How can a helical binder grip a surface made largely of loops, where nonpolar side chains alternate with backbone groups able to form hydrogen bonds? That is the problem posed by this site on a HIT domain-containing protein from Amnibacterium. All structures and binding effects described here are computed predictions; none is measured.

The target: MAERVGTEPSVFTRILRGEIPSEIVLQTDDVFVIRDIAPQAPVHLLVVPKTDAYRDVTELAAADPKLLASMVEVARTAAEQAGAADFRLVFNTGAGAGQTVFHVHAHVLAAGRRHADGAAPTGLDERTMTGGMPDGEEA

The starting 69-residue minibinder: PPPPSEEEIAAQRRRFDDLMDESFELEGERMEQGAGGPDSPINRALRRKRRELRRARRRLLRYFRAARR

The predicted pose of the binder on its target:
Amino acid sequence: MAERVGTEPSVFTRILRGEIPSEIVLQTDDVFVIRDIAPQAPVHLLVVPKTDAYRDVTELAAADPKLLASMVEVARTAAEQAGAADFRLVFNTGAGAGQTVFHVHAHVLAAGRRHADGAAPTGLDERTMTGGMPDGEEA
Amino acid sequence: PPPPSEEEIAAQRRRFDDLMDESFELEGERMEQGAGGPDSPINRALRRKRRELRRARRRLLRYFRAARR
């Protein structure tokens, strides 16, 4: 579904333009990474292509699979920089799956570092780490 | 209930976008001030704003889902 004429640029485009303050924690020529403003996990990053041409990953994959591959590589690098060797990479496709910003982006979700006493990290709910949708409504 | 109109959906989208903007601006202010403790006024304001944003997101998703029916 095409965006309506006169629709404002996405929050991600506004961040990229410097219109909204946010720390860009990693970027390439085509992709940038920010922290989710309402994190659901100790590591919760958003990997976003600089172009706003694609609403979701299915449009992106059809039109520019090299850009999709680049997003995945950037996600891996961003997770590593955040101290996470293991992470979930999640695309929400459509409102029924929890998508609210129709500028394609991937969530990187990871547990925090282990505590100094060897205890498992806390801060992720089981649903997020076991396949739940970030910020989405469960069926 | 009847599906929401395009105008109702647009209004909920604007509300969500406004709260997103406010959340990012507040985060920018926190970054400039330094973090402070978890109970500092800026951190408390951020927690409130994040709760509002999460509620607005859930409402927007309900409107989107209702419109698809």

The binder's first helix lies across the target's Val11, Ile15, Ile20, Ile34 and Ile37, while its second meets the stretch from Ala95 to Phe102. Each design makes one substitution in the current lead, initially the starting sequence.

Is Gly28 to Leu favourable or unfavourable for binding?

Unfavourable, by prediction. Gly28, in the first helix, only grazes the target's Pro21. The leucine design cannot be placed reliably on the target, so no contacts explain the loss.

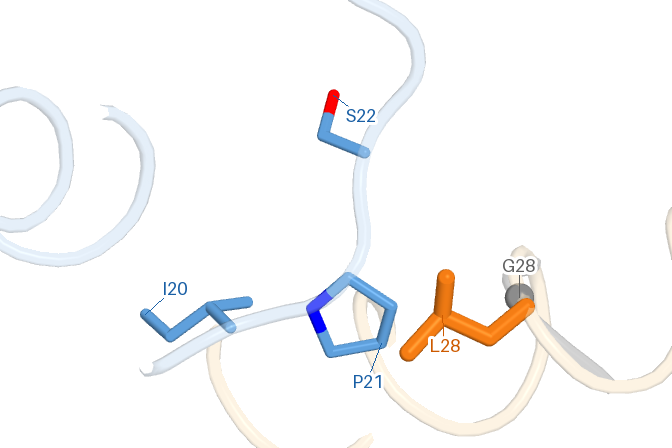
Gly28 to Leu, overlaid on the earlier pose, with the old residue gray, the new orange, and target Ile20, Pro21 and Ser22 blue. The close-ups each come from a single predicted structure, whose polar contacts are dashed; the description keeps to bonds found in a majority of the models.

What is the call on Met20 to Glu: keep, cut or indifferent?

Cut; predicted binding worsens. Met20, in the first helix, rests against the target's Val11, and with glutamate the binding arrangement becomes uncertain. A carboxylate is probably a poor partner for valine's hydrocarbon side chain.

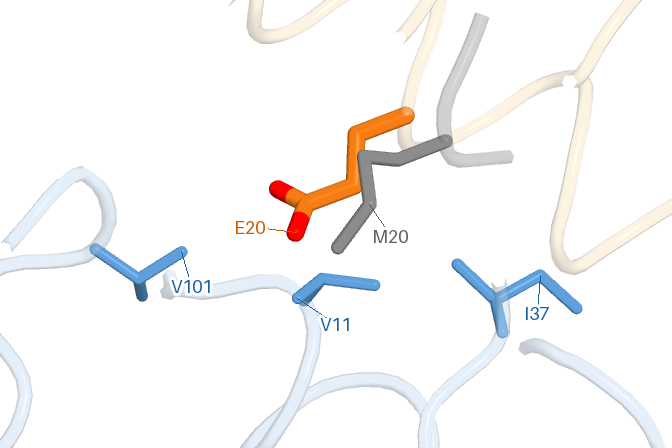
Met20 to Glu, with target Val11, Ile37 and Val101.

Where does Arg57 to Val land relative to the current lead?

Below it in predicted binding. Arg57, in the second helix, hydrogen-bonds to the backbone of the target's Gly98, whereas the valine design has no dependable placement. A short nonpolar side chain may be ill-suited to these polar surroundings.

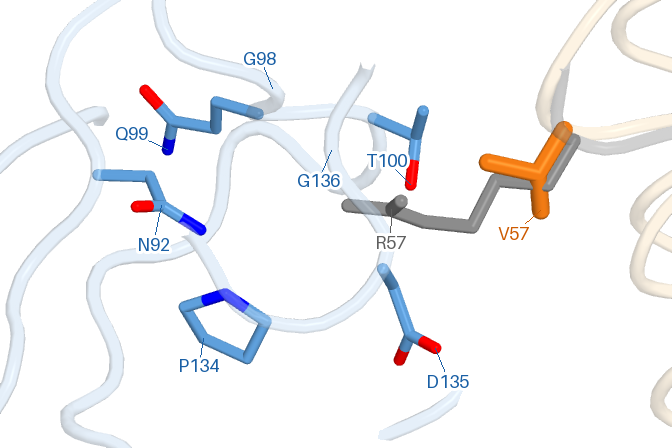
Arg57 to Val, overlaid on the earlier pose near target Gly98, Gln99 and Thr100.

Does Arg57 to Leu lose or gain affinity?

It loses predicted affinity, again without a trustworthy complex. Leucine suits a helix better than valine, so helix preference alone seems an unlikely explanation. Both replace a polar group beside the target's Gly98 with hydrocarbon.

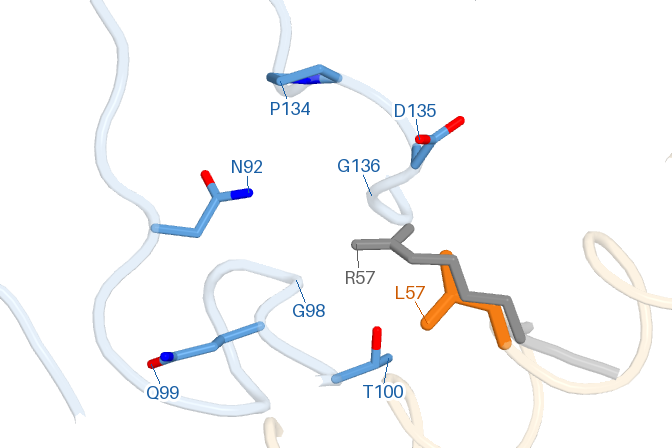
Arg57 to Leu, overlaid on the earlier pose near target Gly98, Gln99 and Thr100.

How does Glu6 to Trp change binding?

It erodes modelled binding. Glu6, early in the first helix, has no lasting contact with the target, and the tryptophan design's position is unresolved. The contacts leave this loss unexplained.

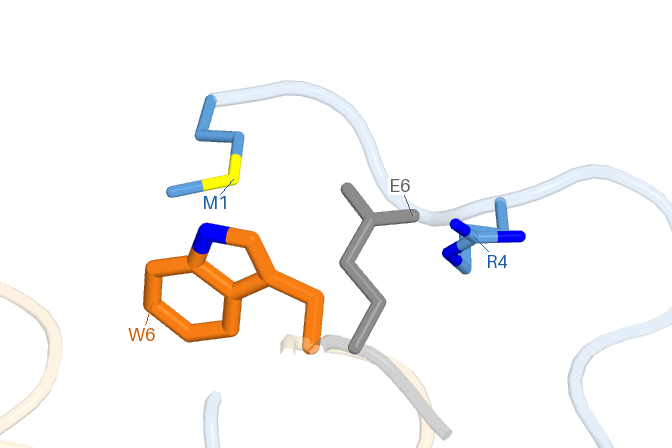
Glu6 to Trp, overlaid on the earlier pose with target Met1 and Arg4.

Is Phe64 to Leu predicted to improve on the current lead?

Yes, and it becomes the lead. In the second helix, Phe64 touches the target's Ala95 and Phe102; leucine retains only Ala95. Elsewhere, the binder's Arg13 gains a hydrogen bond to the backbone of target Thr100. The smaller nonpolar side chain may let the binder settle better against this loop.

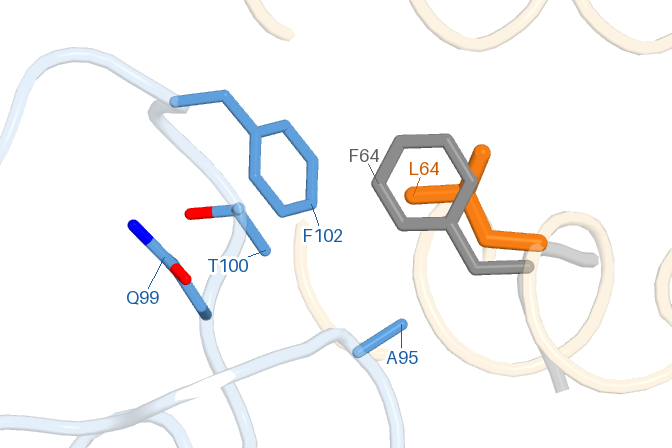
Phe64 to Leu, with target Ala95, Thr100 and Phe102.

Does Asp21 to Arg favour or disfavour binding?

It favours predicted binding and is carried forward. Asp21, in the first helix, forms a salt bridge with the target's Arg14. Arginine instead puts a like charge near Arg14, but also leans on the target's Ile20. Packing by its long side chain may outweigh the electrostatic cost, since water can screen exposed charges.

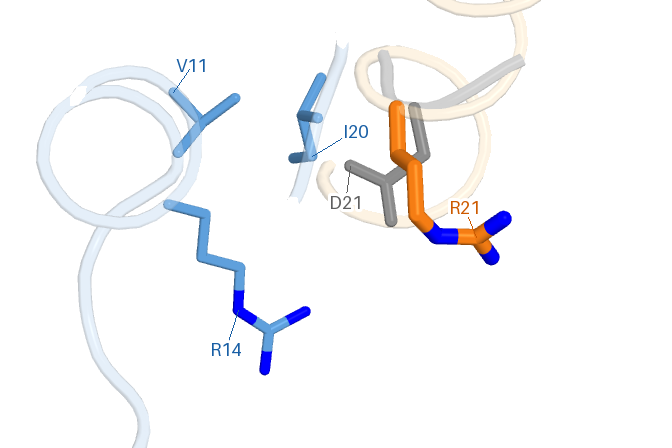
Asp21 to Arg, with target Val11, Arg14 and Ile20.

Keep, cut or indifferent: which applies to Phe24 to Glu?

Cut; computed binding is far worse. From the first helix, Phe24 nestles among the target's Val11, Ile15, Ile20, Ser22, Ile34 and Ile37. Glutamate yields no reliable complex, probably because it removes the ring's broad packing and brings charge into a mostly hydrophobic patch.

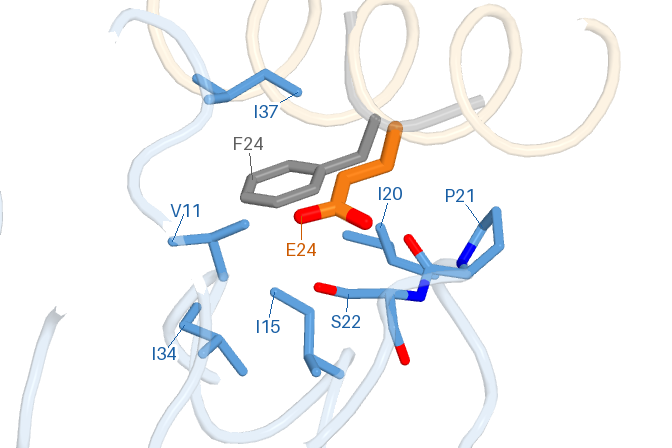
Phe24 to Glu, overlaid on the earlier pose among target Val11, Ile15, Ile20, Ile34 and Ile37.

Where does Arg68 to Pro stand against the current lead?

Above it in predicted binding, so proline stays. Arg68, in the tail beyond the second helix, merely brushes the target's Ala95 and Gly96, and proline makes no persistent contact. The contacts do not explain the gain, though proline might usefully stiffen the tail.

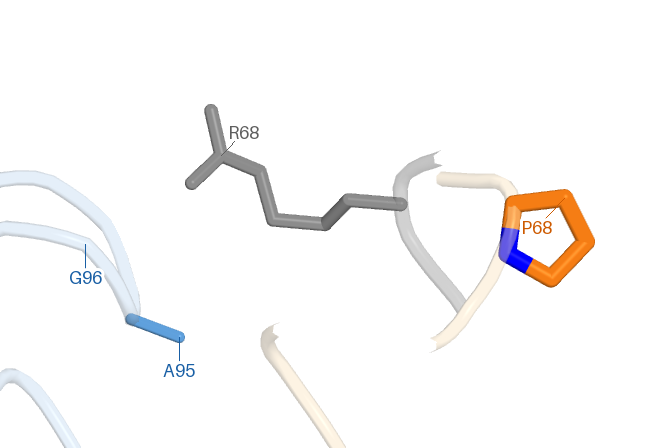
Arg68 to Pro, with target Ala95 and Gly96.

Could you say whether Arg13 to Tyr loses or gains affinity?

It is predicted to lose affinity. Arg13, in the first helix, hydrogen-bonds to the target's Thr100 backbone and lies against its Phe102. Tyrosine keeps the Phe102 contact and reaches target Arg4, but lacks the hydrogen bond. The added packing apparently fails to compensate.

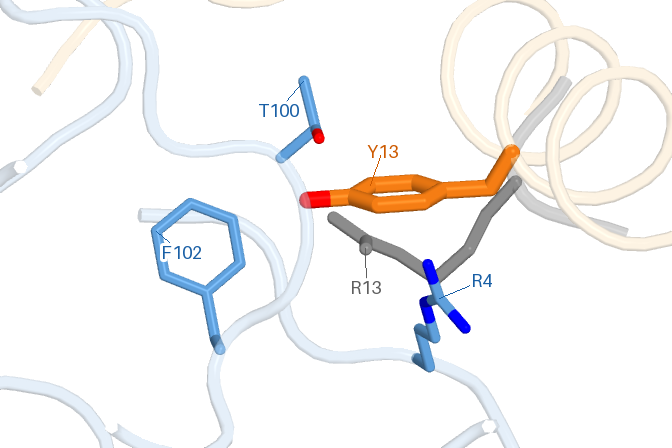
Arg13 to Tyr, with target Arg4, Thr100 and Phe102.

Briefly, what does Gly28 to His do to binding?

It boosts modelled binding and joins the lead. Glycine by now has no consistent target contact, while histidine sits against the target's Pro21. Since leucine fared worse here, albeit in an earlier lead, bulk alone seems insufficient. A flat, polar ring may suit the face of proline better.

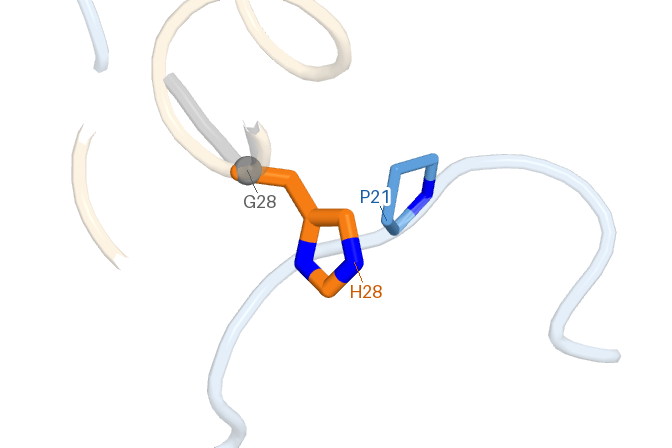
Gly28 to His, with target Pro21.

Would Phe16 to His be expected to improve on the current lead?

No, it is roughly equal, and Phe16 stays. Either ring, projecting from the first helix, contacts the target's Thr100, and histidine adds a hydrogen bond to it. The binder's Asp17 and Arg57 also gain packing against target Val11 and Thr100, respectively, but its Arg13 loses the bond to the Thr100 backbone. These changes plausibly cancel.

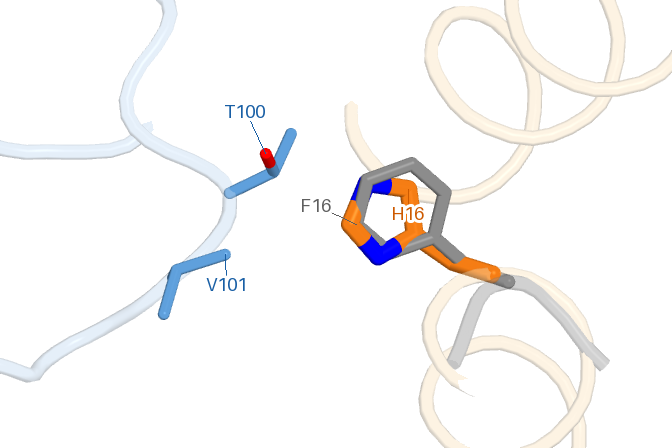
Phe16 to His, with target Thr100 and Val101.

Is Arg65 to Leu favourable or unfavourable?

Neither; it looks neutral in the prediction and is not adopted. Arg65, in the second helix, initially paired with the target's Glu137, but in the current lead it touches target Ala95 and hydrogen-bonds to that residue's backbone. Leucine preserves only the packing, suggesting that the bond adds little.

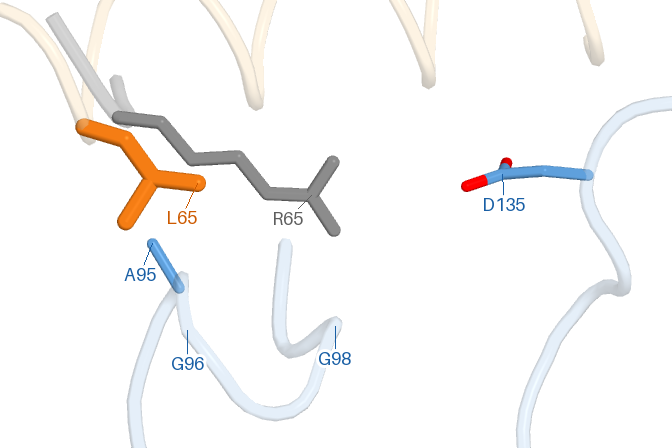
Arg65 to Leu, with target Ala95, Gly96 and Gly98.

What is the verdict on Phe24 to Tyr: keep, cut or indifferent?

Indifferent; predicted binding is flat, so Phe24 remains. Tyrosine holds on to the target's Ile15, Ile20, Ser22 and Ile37, loses Val11 and Ile34, and hydrogen-bonds to the backbone of target Arg35. The new bond may offset the lost packing.

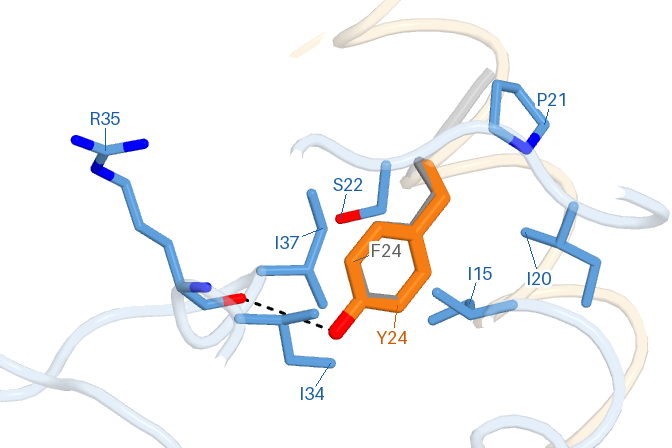
Phe24 to Tyr, with target Ile15, Ile20, Arg35 and Ile37.

Where does Arg54 to Leu land relative to the current lead?

On par in computed binding, leaving the lead unchanged. Arg54, in the second helix, began against the target's Ala38 but no longer holds that contact, and leucine only skims Ala38. Neither appears to contribute much.

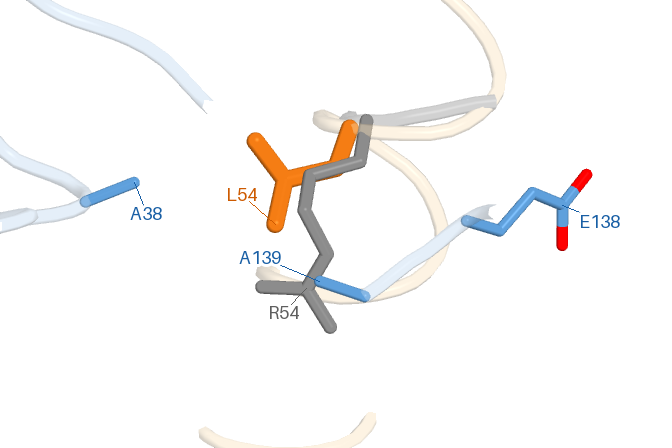
Arg54 to Leu, with target Ala38, Glu138 and Ala139.

Is affinity lost or gained with Arg57 to Glu?

Neither, by prediction, and arginine is retained. Glutamate gives up the hydrogen bond to the target's Gly98 backbone and makes only glancing contact with its Thr100 and Gly131. That bond therefore seems dispensable in this lead. Polarity may be what valine and leucine lacked, although they were tried in the starting design.

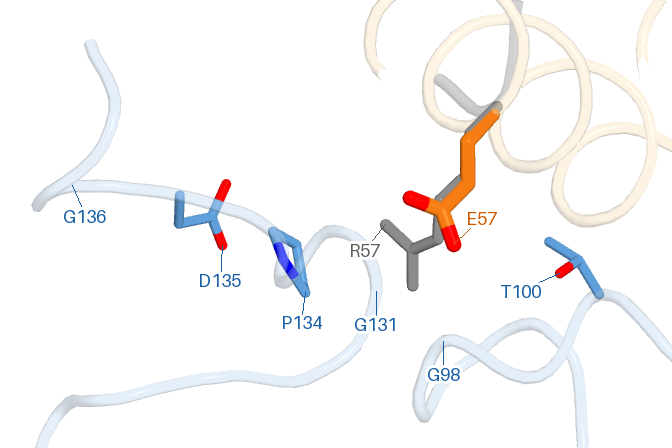
Arg57 to Glu, with target Gly98, Thr100 and Gly131.

In short, how does Phe24 to Val change binding?

It sharply erodes predicted binding. Valine still meets the target's Ile20, Ser22 and Ile37, but misses Val11, Ile15 and Ile34. Meanwhile the binder's Arg21 comes near the like charge of target Arg14, and its Arg65 gains contact with target Gly96. Taken with glutamate and tyrosine, this suggests that position 24 needs the size and reach of an aromatic ring.

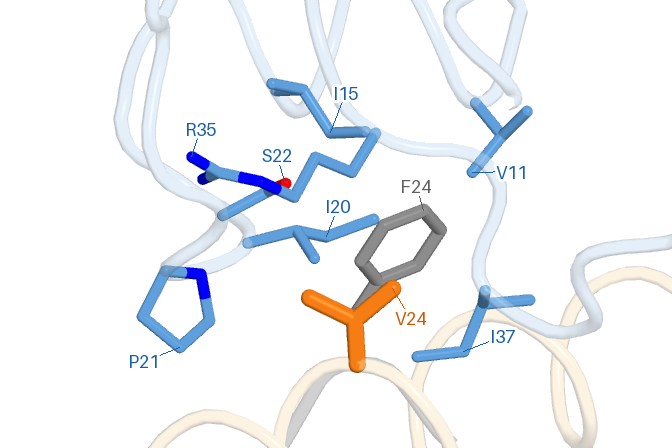
Phe24 to Val, with target Val11, Ile15, Ile20, Ser22 and Ile37.

The best design overall combines Phe64 to Leu, Asp21 to Arg, Arg68 to Pro and Gly28 to His. It is predicted to bind far better than the start, with a confidently modelled interface.

Its sequence: PPPPSEEEIAAQRRRFDDLMRESFELEHERMEQGAGGPDSPINRALRRKRRELRRARRRLLRYLRAAPR

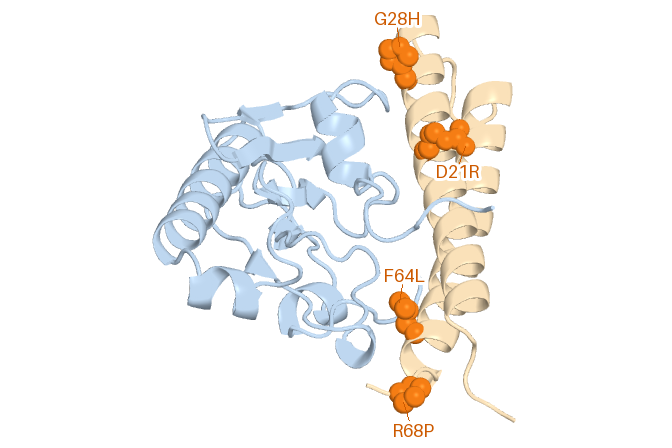
The final complex, with the target pale blue, the binder pale orange and the side chains that differ from the start as orange spheres.

What, then, does this target want? Above all, the predictions favour an aromatic ring, phenylalanine or tyrosine, at binder position 24, against the target's isoleucine-rich patch. Around it they favour Met20 against target Val11, Arg21 along target Ile20, and His28 on target Pro21.

Along the target's Ala95 to Phe102 stretch, they favour Arg13 reaching the backbone, leucine over phenylalanine at binder position 64, and probably a polar side chain of either charge at 57. Proline is preferred at 68 in the tail, while position 16 tolerates histidine, and 54 and 65 tolerate leucine.

They argue against glutamate at binder positions 20 and 24, a small side chain at 24, valine or leucine at 57, leucine at 28, tyrosine at 13 and tryptophan at 6.